Changes to a minibinder against a CYTH domain-containing protein

The target was a CYTH domain-containing protein, and the binder was a helical miniprotein of 72 residues.

Target sequence: MTELSSDTAQQTLLQLYCREQTDQPLISRANLDIELYDSEAFLAWRETKRDFVIRDIESRVWVKSCPAGYITEVHFKADGTLTEYRLFDRFKTVGRWQLKDGLLHAEITKGDNRYEFAVVARADLNIHSAVEYKNGELHSYLKLVQAER

Starting binder sequence: MSEEEIEEIVEEILNEEDMQDSVVDVIAIGIEDLELLKGVLKVFKRYAKKNPSEKIKSLIKLAERLLEFAEK

The site lay on the target's beta strands and neighboring loops. It offered nonpolar side chains, including Val61, Ile71, Phe88, Ile127 and Val145, among charged ones such as Glu73 and Lys143. The starting binder met it with its second and fourth helices. All structures and binding outcomes here were computed, and none was measured.

The first mutant changed binder Asp18 to Lys and Ile27 to Ala. Asp18, in a loop, had no steady contact, while Ile27 in helix 2 rested on target Val145. Swapped into the starting design, the pair improved predicted binding, and this became the working design. Lys18 formed a salt bridge with target Asp23, though it also sat near the like charge of target Arg19. Ala27 still reached target Val145, now joined by binder Ile31. The new charge pair or a closer fit of the helix could explain the gain.

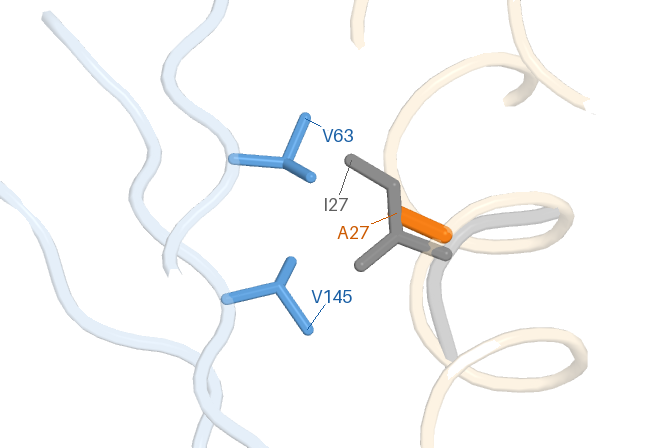
Ile27 to Ala near target Val63 and Val145, with the old binder laid onto the new pose, the old side chain gray, the new one orange and target residues blue. Here and below, any dashes link polar atoms that lie close in one sampled model; the discussion ignores those that don't recur across predictions.

Mutant 2 changed Ala27 to Gly and Ser58 to His. These binder residues had touched target Val145 and Phe88, respectively. Predicted binding trailed that of the working design by a wide margin, and the mutant was dropped. It had no reliable placement on the target. Glycine removes the contacting methyl group and tends to loosen helices, while histidine may have been too bulky for position 58.

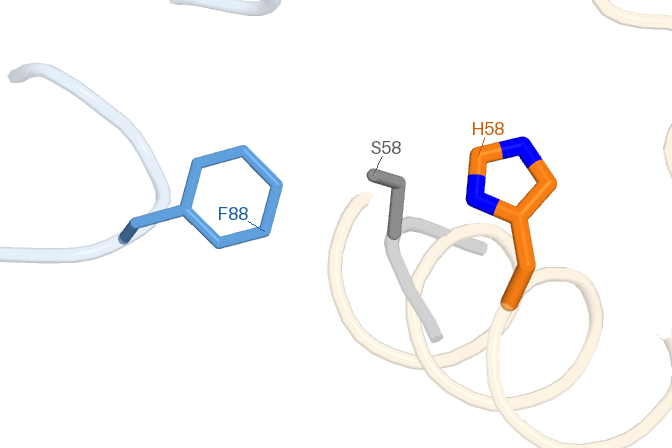
Ser58 to His near target Phe88, laid onto the earlier pose.

Mutant 3 changed Lys18 to Asp, Gln20 to Met, Ile31 to Lys and Lys50 to Glu. Lys18 had paired with target Asp23, Gln20 had hydrogen-bonded to the backbone of target Ser65 and Tyr141, and Ile31 had leaned on target Val145. Lys50 had no lasting contact. Given these changes, the model expected much weaker binding. No convincing complex emerged. Methionine cannot replace an amide's hydrogen bonds, and Asp18 would face another acid, but the blame could not be divided.

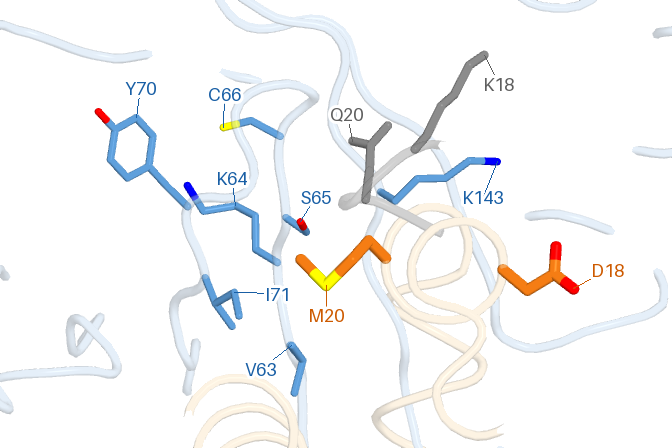
Gln20 to Met and Lys18 to Asp, laid onto the earlier pose, with target residues including Ser65, Cys66 and Lys143.

Mutant 4 changed Val23 to Thr and Arg65 to Gln. Val23 had nestled against target Ser65 and Ile71. Arg65, in helix 4, had made a salt bridge with target Glu73 and lain along target Leu87, close to the positive target Arg90. In the working design, these changes sharply impaired predicted binding. The binder's position became uncertain, perhaps because a hydroxyl entered a nonpolar contact just as the charge pair was removed.

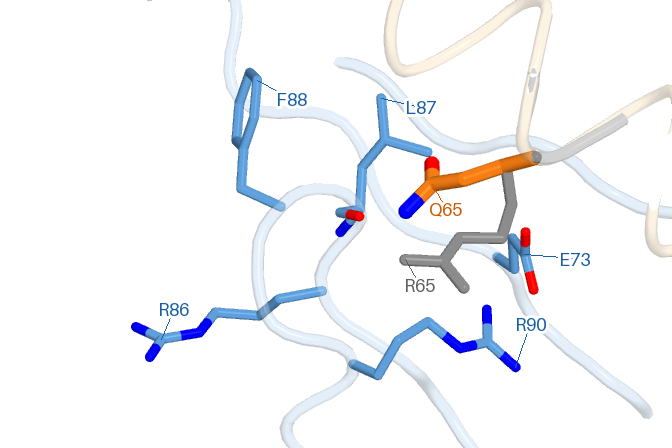
Arg65 to Gln near target Glu73, Leu87 and Arg90, laid onto the earlier pose.

Mutant 5 changed Ser58 to Ile, Leu62 to Arg, Arg65 to Thr and Phe69 to Ile, all in helix 4. The old residues had met target Phe88, Val63, Glu73 and Val61, in that order. Its computed binding fell far short of the working design's, with no dependable pose. A charge facing valine and the loss of the salt bridge were both plausible causes.

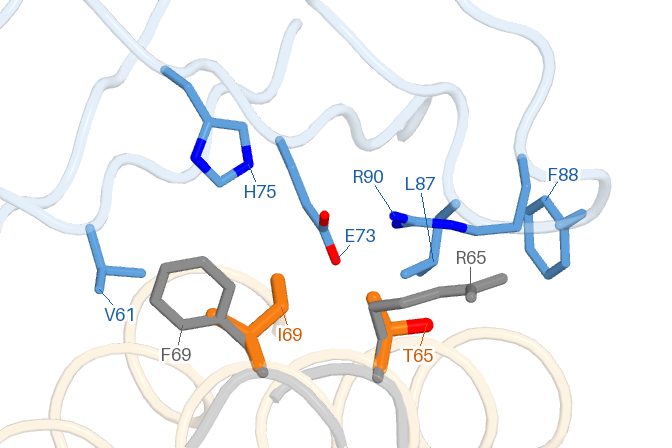
Phe69 to Ile and Arg65 to Thr near target Val61, Glu73 and Leu87, laid onto the earlier pose.

Mutant 6 changed Ala28, which had no regular target contact, to Pro, and Arg65, the partner of target Glu73, to Met. With these, the model expected greatly diminished binding, and it could not settle the binder on the site. Methionine offers length without charge, but proline may have disrupted helix 2, so this was no clean test of the arginine.

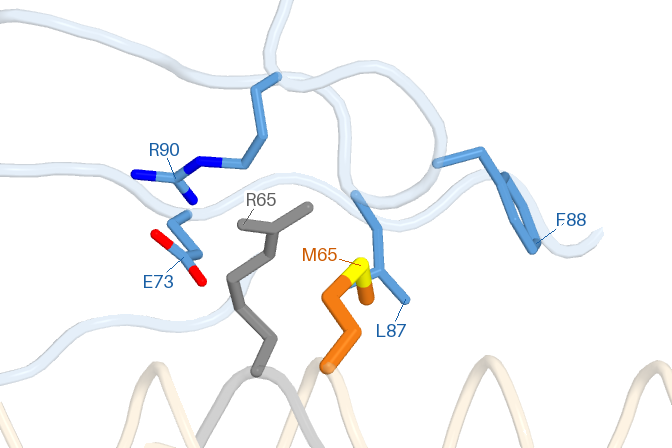
Arg65 to Met near target Glu73 and Leu87, laid onto the earlier pose.

Mutant 7 changed Met19 to Phe, Val23 to Glu, Lys61 to Arg and Arg65 to Gln. Met19 had touched target Gly69, Val23 target Ser65 and Ile71, and Lys61 target Leu87 and Phe88, while Arg65 had paired with target Glu73. Introduced together, the changes severely weakened predicted binding and left no trustworthy structure. Burying an acid against target Ile71 would probably be costly, on top of the missing salt bridge.

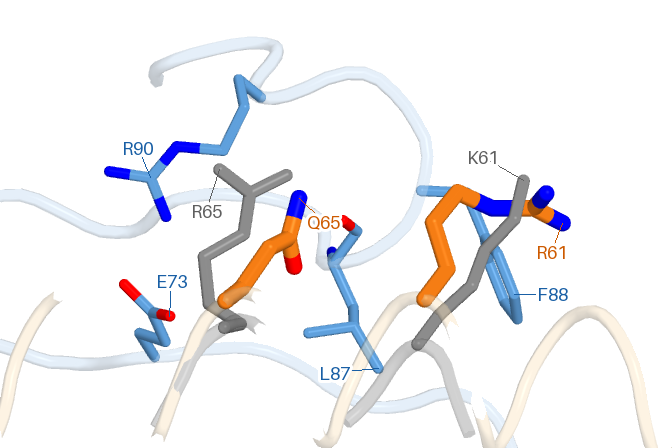
Arg65 to Gln and Lys61 to Arg near target Glu73, Leu87 and Phe88, laid onto the earlier pose.

Mutant 8 changed Ala27, on target Val145, to Asn, and Lys61, on target Leu87 and Phe88, to Arg. Modelled binding lagged far behind that of the working design, and the docking was unresolved. Arginine preserves lysine's charge, so the polar asparagine facing a valine seemed the likelier culprit, though neither was tested alone.

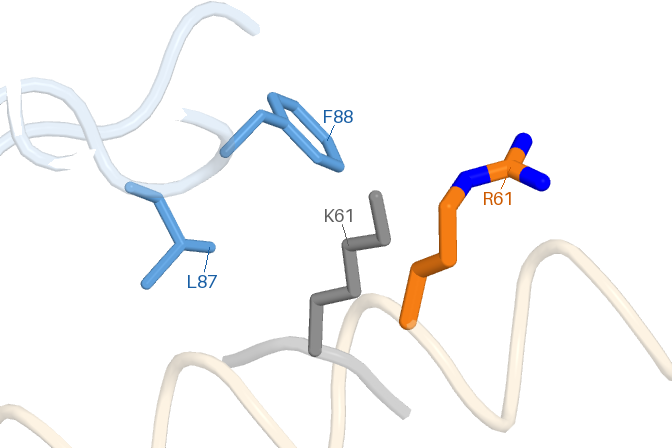
Lys61 to Arg near target Leu87 and Phe88, laid onto the earlier pose.

Mutant 9 changed Ile31 to Arg and Leu62 to Met. The old side chains had rested on target Val145 and Val63, respectively. Given this pair, the model expected far poorer binding and found no credible arrangement. As in mutant 3, a long positive side chain at position 31 may have suited the nonpolar surface badly, and methionine may have fitted less snugly than leucine.

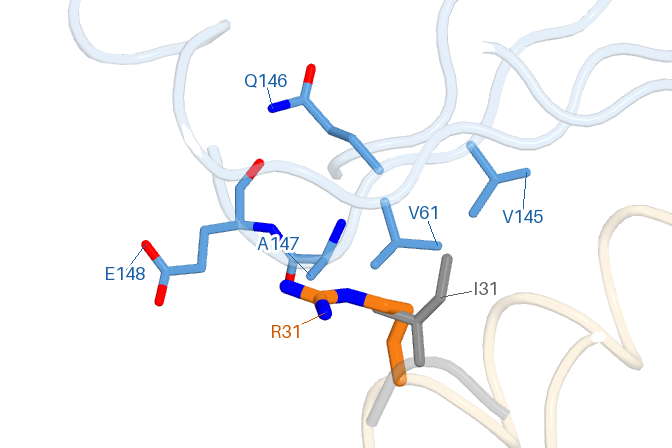
Ile31 to Arg near target Val145, Gln146 and Ala147, laid onto the earlier pose.

Mutant 10 changed Ala28 to Ser and Phe69 to Leu. Ala28 had made no consistent contact, and Phe69 had covered target Val61. Swapped into the working design, the changes boosted predicted binding, and both were kept. Leu69 held the same contact, while Ser28 only grazed target Ile127 and Val145. An aromatic ring was evidently unnecessary at position 69, but the contacts did not explain the gain.

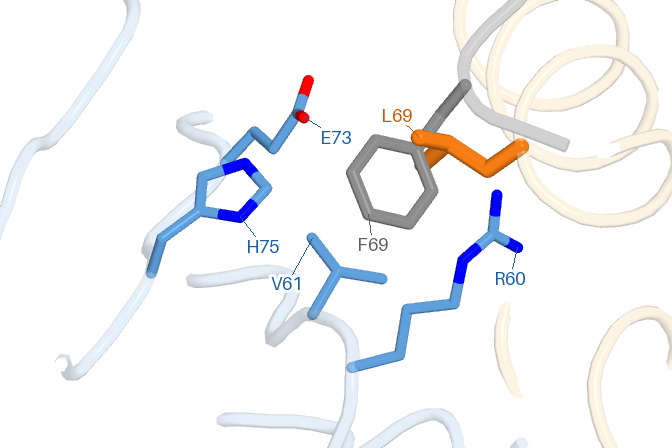
Phe69 to Leu near target Val61, Glu73 and His75.

Mutant 11 changed Gly30 to Ala, Ile31 to Gly, Ile56 to Leu and Ser58 to Thr. Ile31 had lain against target Val145, Gln146 and Ala147, and Ser58 against target Phe88. The other two had no steady contact. Predicted binding surpassed that of the working design, and all four were carried forward. Ala30 and Gly31 merely brushed the target around Ala147, Thr58 stayed on target Phe88, and Leu56 remained out of contact. Elsewhere, binder Ser28 now packed against target Ile127, Leu62 against target Leu87 and Leu66 against target Val63, while Met19 left target Gly69 and Arg65 left target Leu87. Removing bulk at position 31 may have let the helices settle differently.

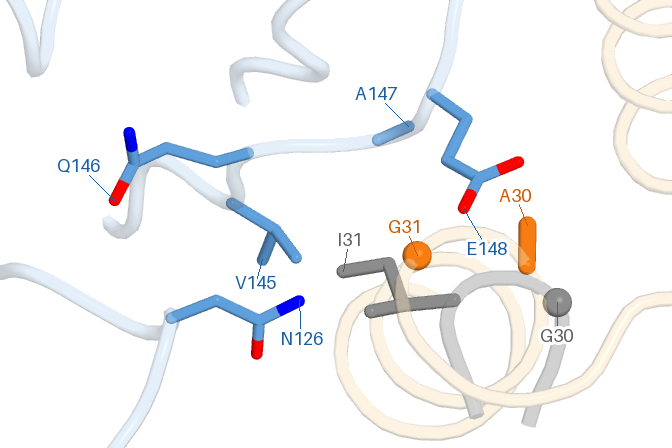
Ile31 to Gly and Gly30 to Ala near target Asn126, Val145 and Ala147.

Mutant 12 changed Ala27 to Ser and Leu62 to Arg. Ala27 had touched target Val63 and Val145, and Leu62 target Val63 and Leu87. Here the model expected binding to drop steeply. The binder took a different pose, in which neither new residue held a contact. The patch around target Val63 probably had little to offer a hydroxyl or a charge.

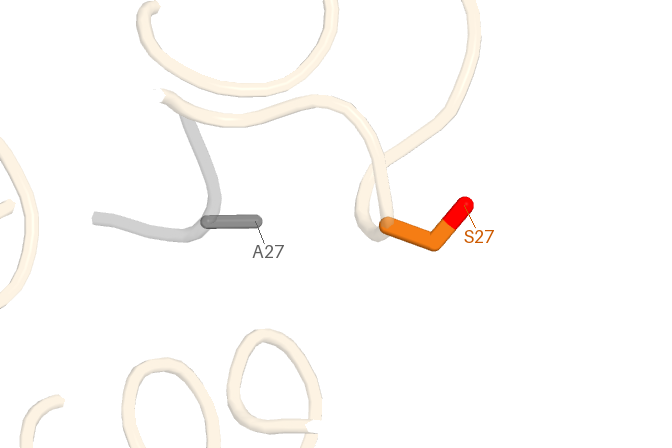
Ala27 to Ser, with the old binder laid onto the new pose.

Mutant 13 changed Ser28 to Val and Leu62 to Tyr. Ser28 by then hydrogen-bonded to target Asn126 and touched target Ile127, and Leu62 spanned target Val63 and Leu87. Placed in the working design, the pair greatly impaired predicted binding. Val28 kept the packing but lost the hydrogen bond, and Tyr62 traded target Leu87 for target Ile71. Binder Val23, Val24 and Ala27 each lost a contact, suggesting that the added bulk had nudged helix 2 out of place.

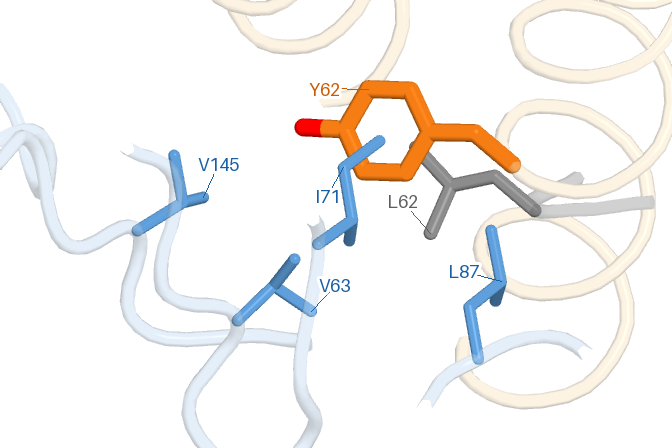
Leu62 to Tyr near target Val63, Ile71, Leu87 and Val145.

Mutant 14 changed Gln20 to Leu and Val24 to Trp. Gln20 had bonded to the backbone of target Ser65 and Tyr141, and Val24 had fitted against target Ile127, Lys143 and Val145. Computed binding was far below that of the working design, with no well-defined pose. Leucine cannot make those bonds, and tryptophan was probably too large for the space.

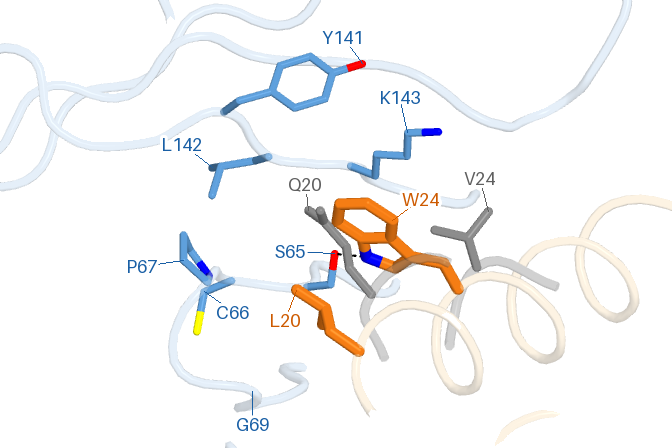
Gln20 to Leu and Val24 to Trp near target Ser65, Tyr141 and Lys143.

Mutant 15 changed Val24 to Ala and Glu32 to Gln. Val24 had contacted target Ile127, Lys143 and Val145, while Glu32 had only skimmed target Asn126. Given these changes, the model expected improved binding, and this became the working design. Ala24 retained only target Ile127, and Gln32 packed against and hydrogen-bonded to target Asn126. Binder Asp21 gained a salt bridge with target Lys143, and Arg65 returned to target Leu87. The smaller residue may have made room for the lysine, and an amide can both donate and accept bonds with asparagine.

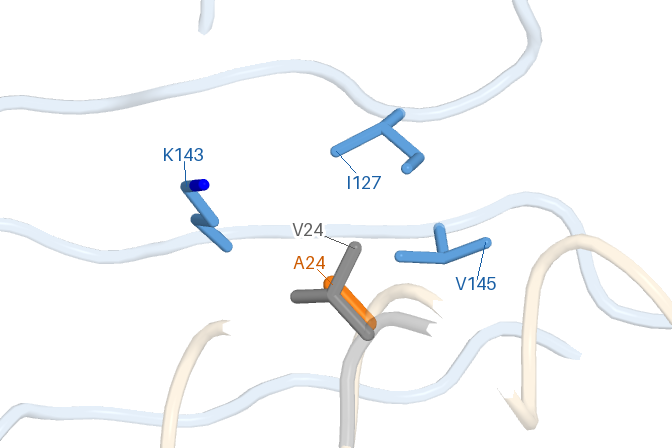
Val24 to Ala near target Ile127, Lys143 and Val145.

Mutant 16 changed Lys18 to Asp, Gly31 to Ile, Gln32 to Arg and Tyr47 to Lys. Lys18 had paired with target Asp23, Gly31 had lightly touched the loops around target Asn126 and Ala147, and Gln32 had bonded to target Asn126. Tyr47 had no stable contact. Swapped in, the set sharply reduced predicted binding. Ile31 packed against target Gln146 and Ala147, but the other three made no steady contact. Binder Lys57 reached target Phe88, while Ser28 lost its backbone bond to target Asn126 and both Arg65 and Leu66 lost packing. The extra nonpolar contact apparently could not repay the lost polar ones.

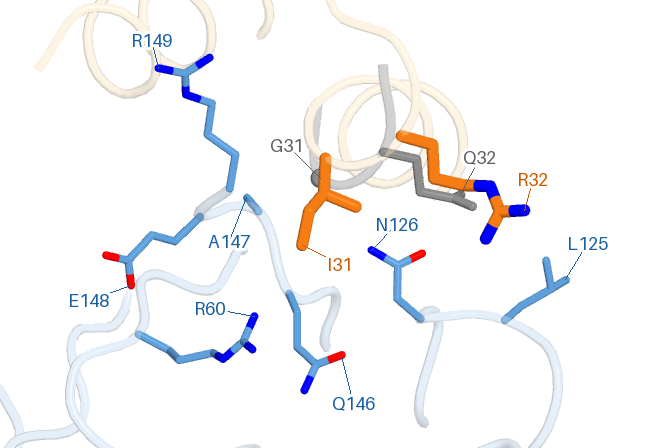
Gly31 to Ile and Gln32 to Arg near target Asn126, Gln146 and Ala147.

Mutant 17 changed Gln20 to Glu and Arg65 to Lys. Gln20 had bonded to the backbone of target Ser65 and Tyr141, and Arg65 had bridged to target Glu73. Predicted binding trailed the working design's badly. Glu20 still lay against target Ser65, Cys66 and Pro67, but both hydrogen bonds were gone, plausibly because a carboxylate cannot donate them. Lys65 stayed on target Leu87 and near target Arg90, yet lost the salt bridge. Similar shape or charge seemed insufficient.

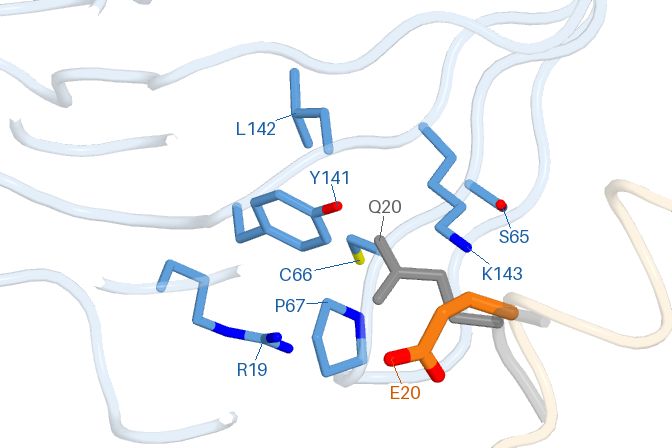
Gln20 to Glu near target Ser65, Tyr141 and Lys143.

The best design overall was mutant 15, which accumulated the changes of mutants 1, 10 and 11 along with its own. Its interface was modelled with confidence, and its predicted binding was far better than the start's.

Final binder sequence: MSEEEIEEIVEEILNEEKMQDSVADVASIAGQDLELLKGVLKVFKRYAKKNPSEKLKTLIKLAERLLELAEK

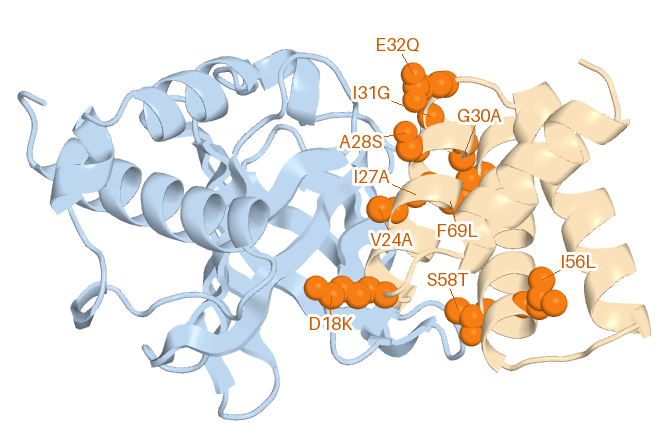
The final complex, with the target pale blue, the binder pale orange and side chains that differ from the start as orange spheres.

The predictions favored a close nonpolar fit bordered by specific polar contacts, though changes always came in groups and single-position preferences remain inferences. On binder helix 2, they favored Gln20 for the backbone of target Ser65 and Tyr141, Asp21 for target Lys143, nonpolar Val23 for target Ile71, and small residues at 24, 27 and 31. Ser28 and Gln32 supplied hydrogen bonds to target Asn126, and Lys18 in the preceding loop paired with target Asp23. On helix 4, they favored Thr58 and Lys61 against target Phe88, leucines at 62, 66 and 69 over target Val63, Leu87 and Val61, and arginine at 65 for target Glu73. They argued against replacing Gln20 or Arg65, putting polar or charged groups at 23, 27 or 62, adding large rings at 24 or 62, and placing proline within helix 2.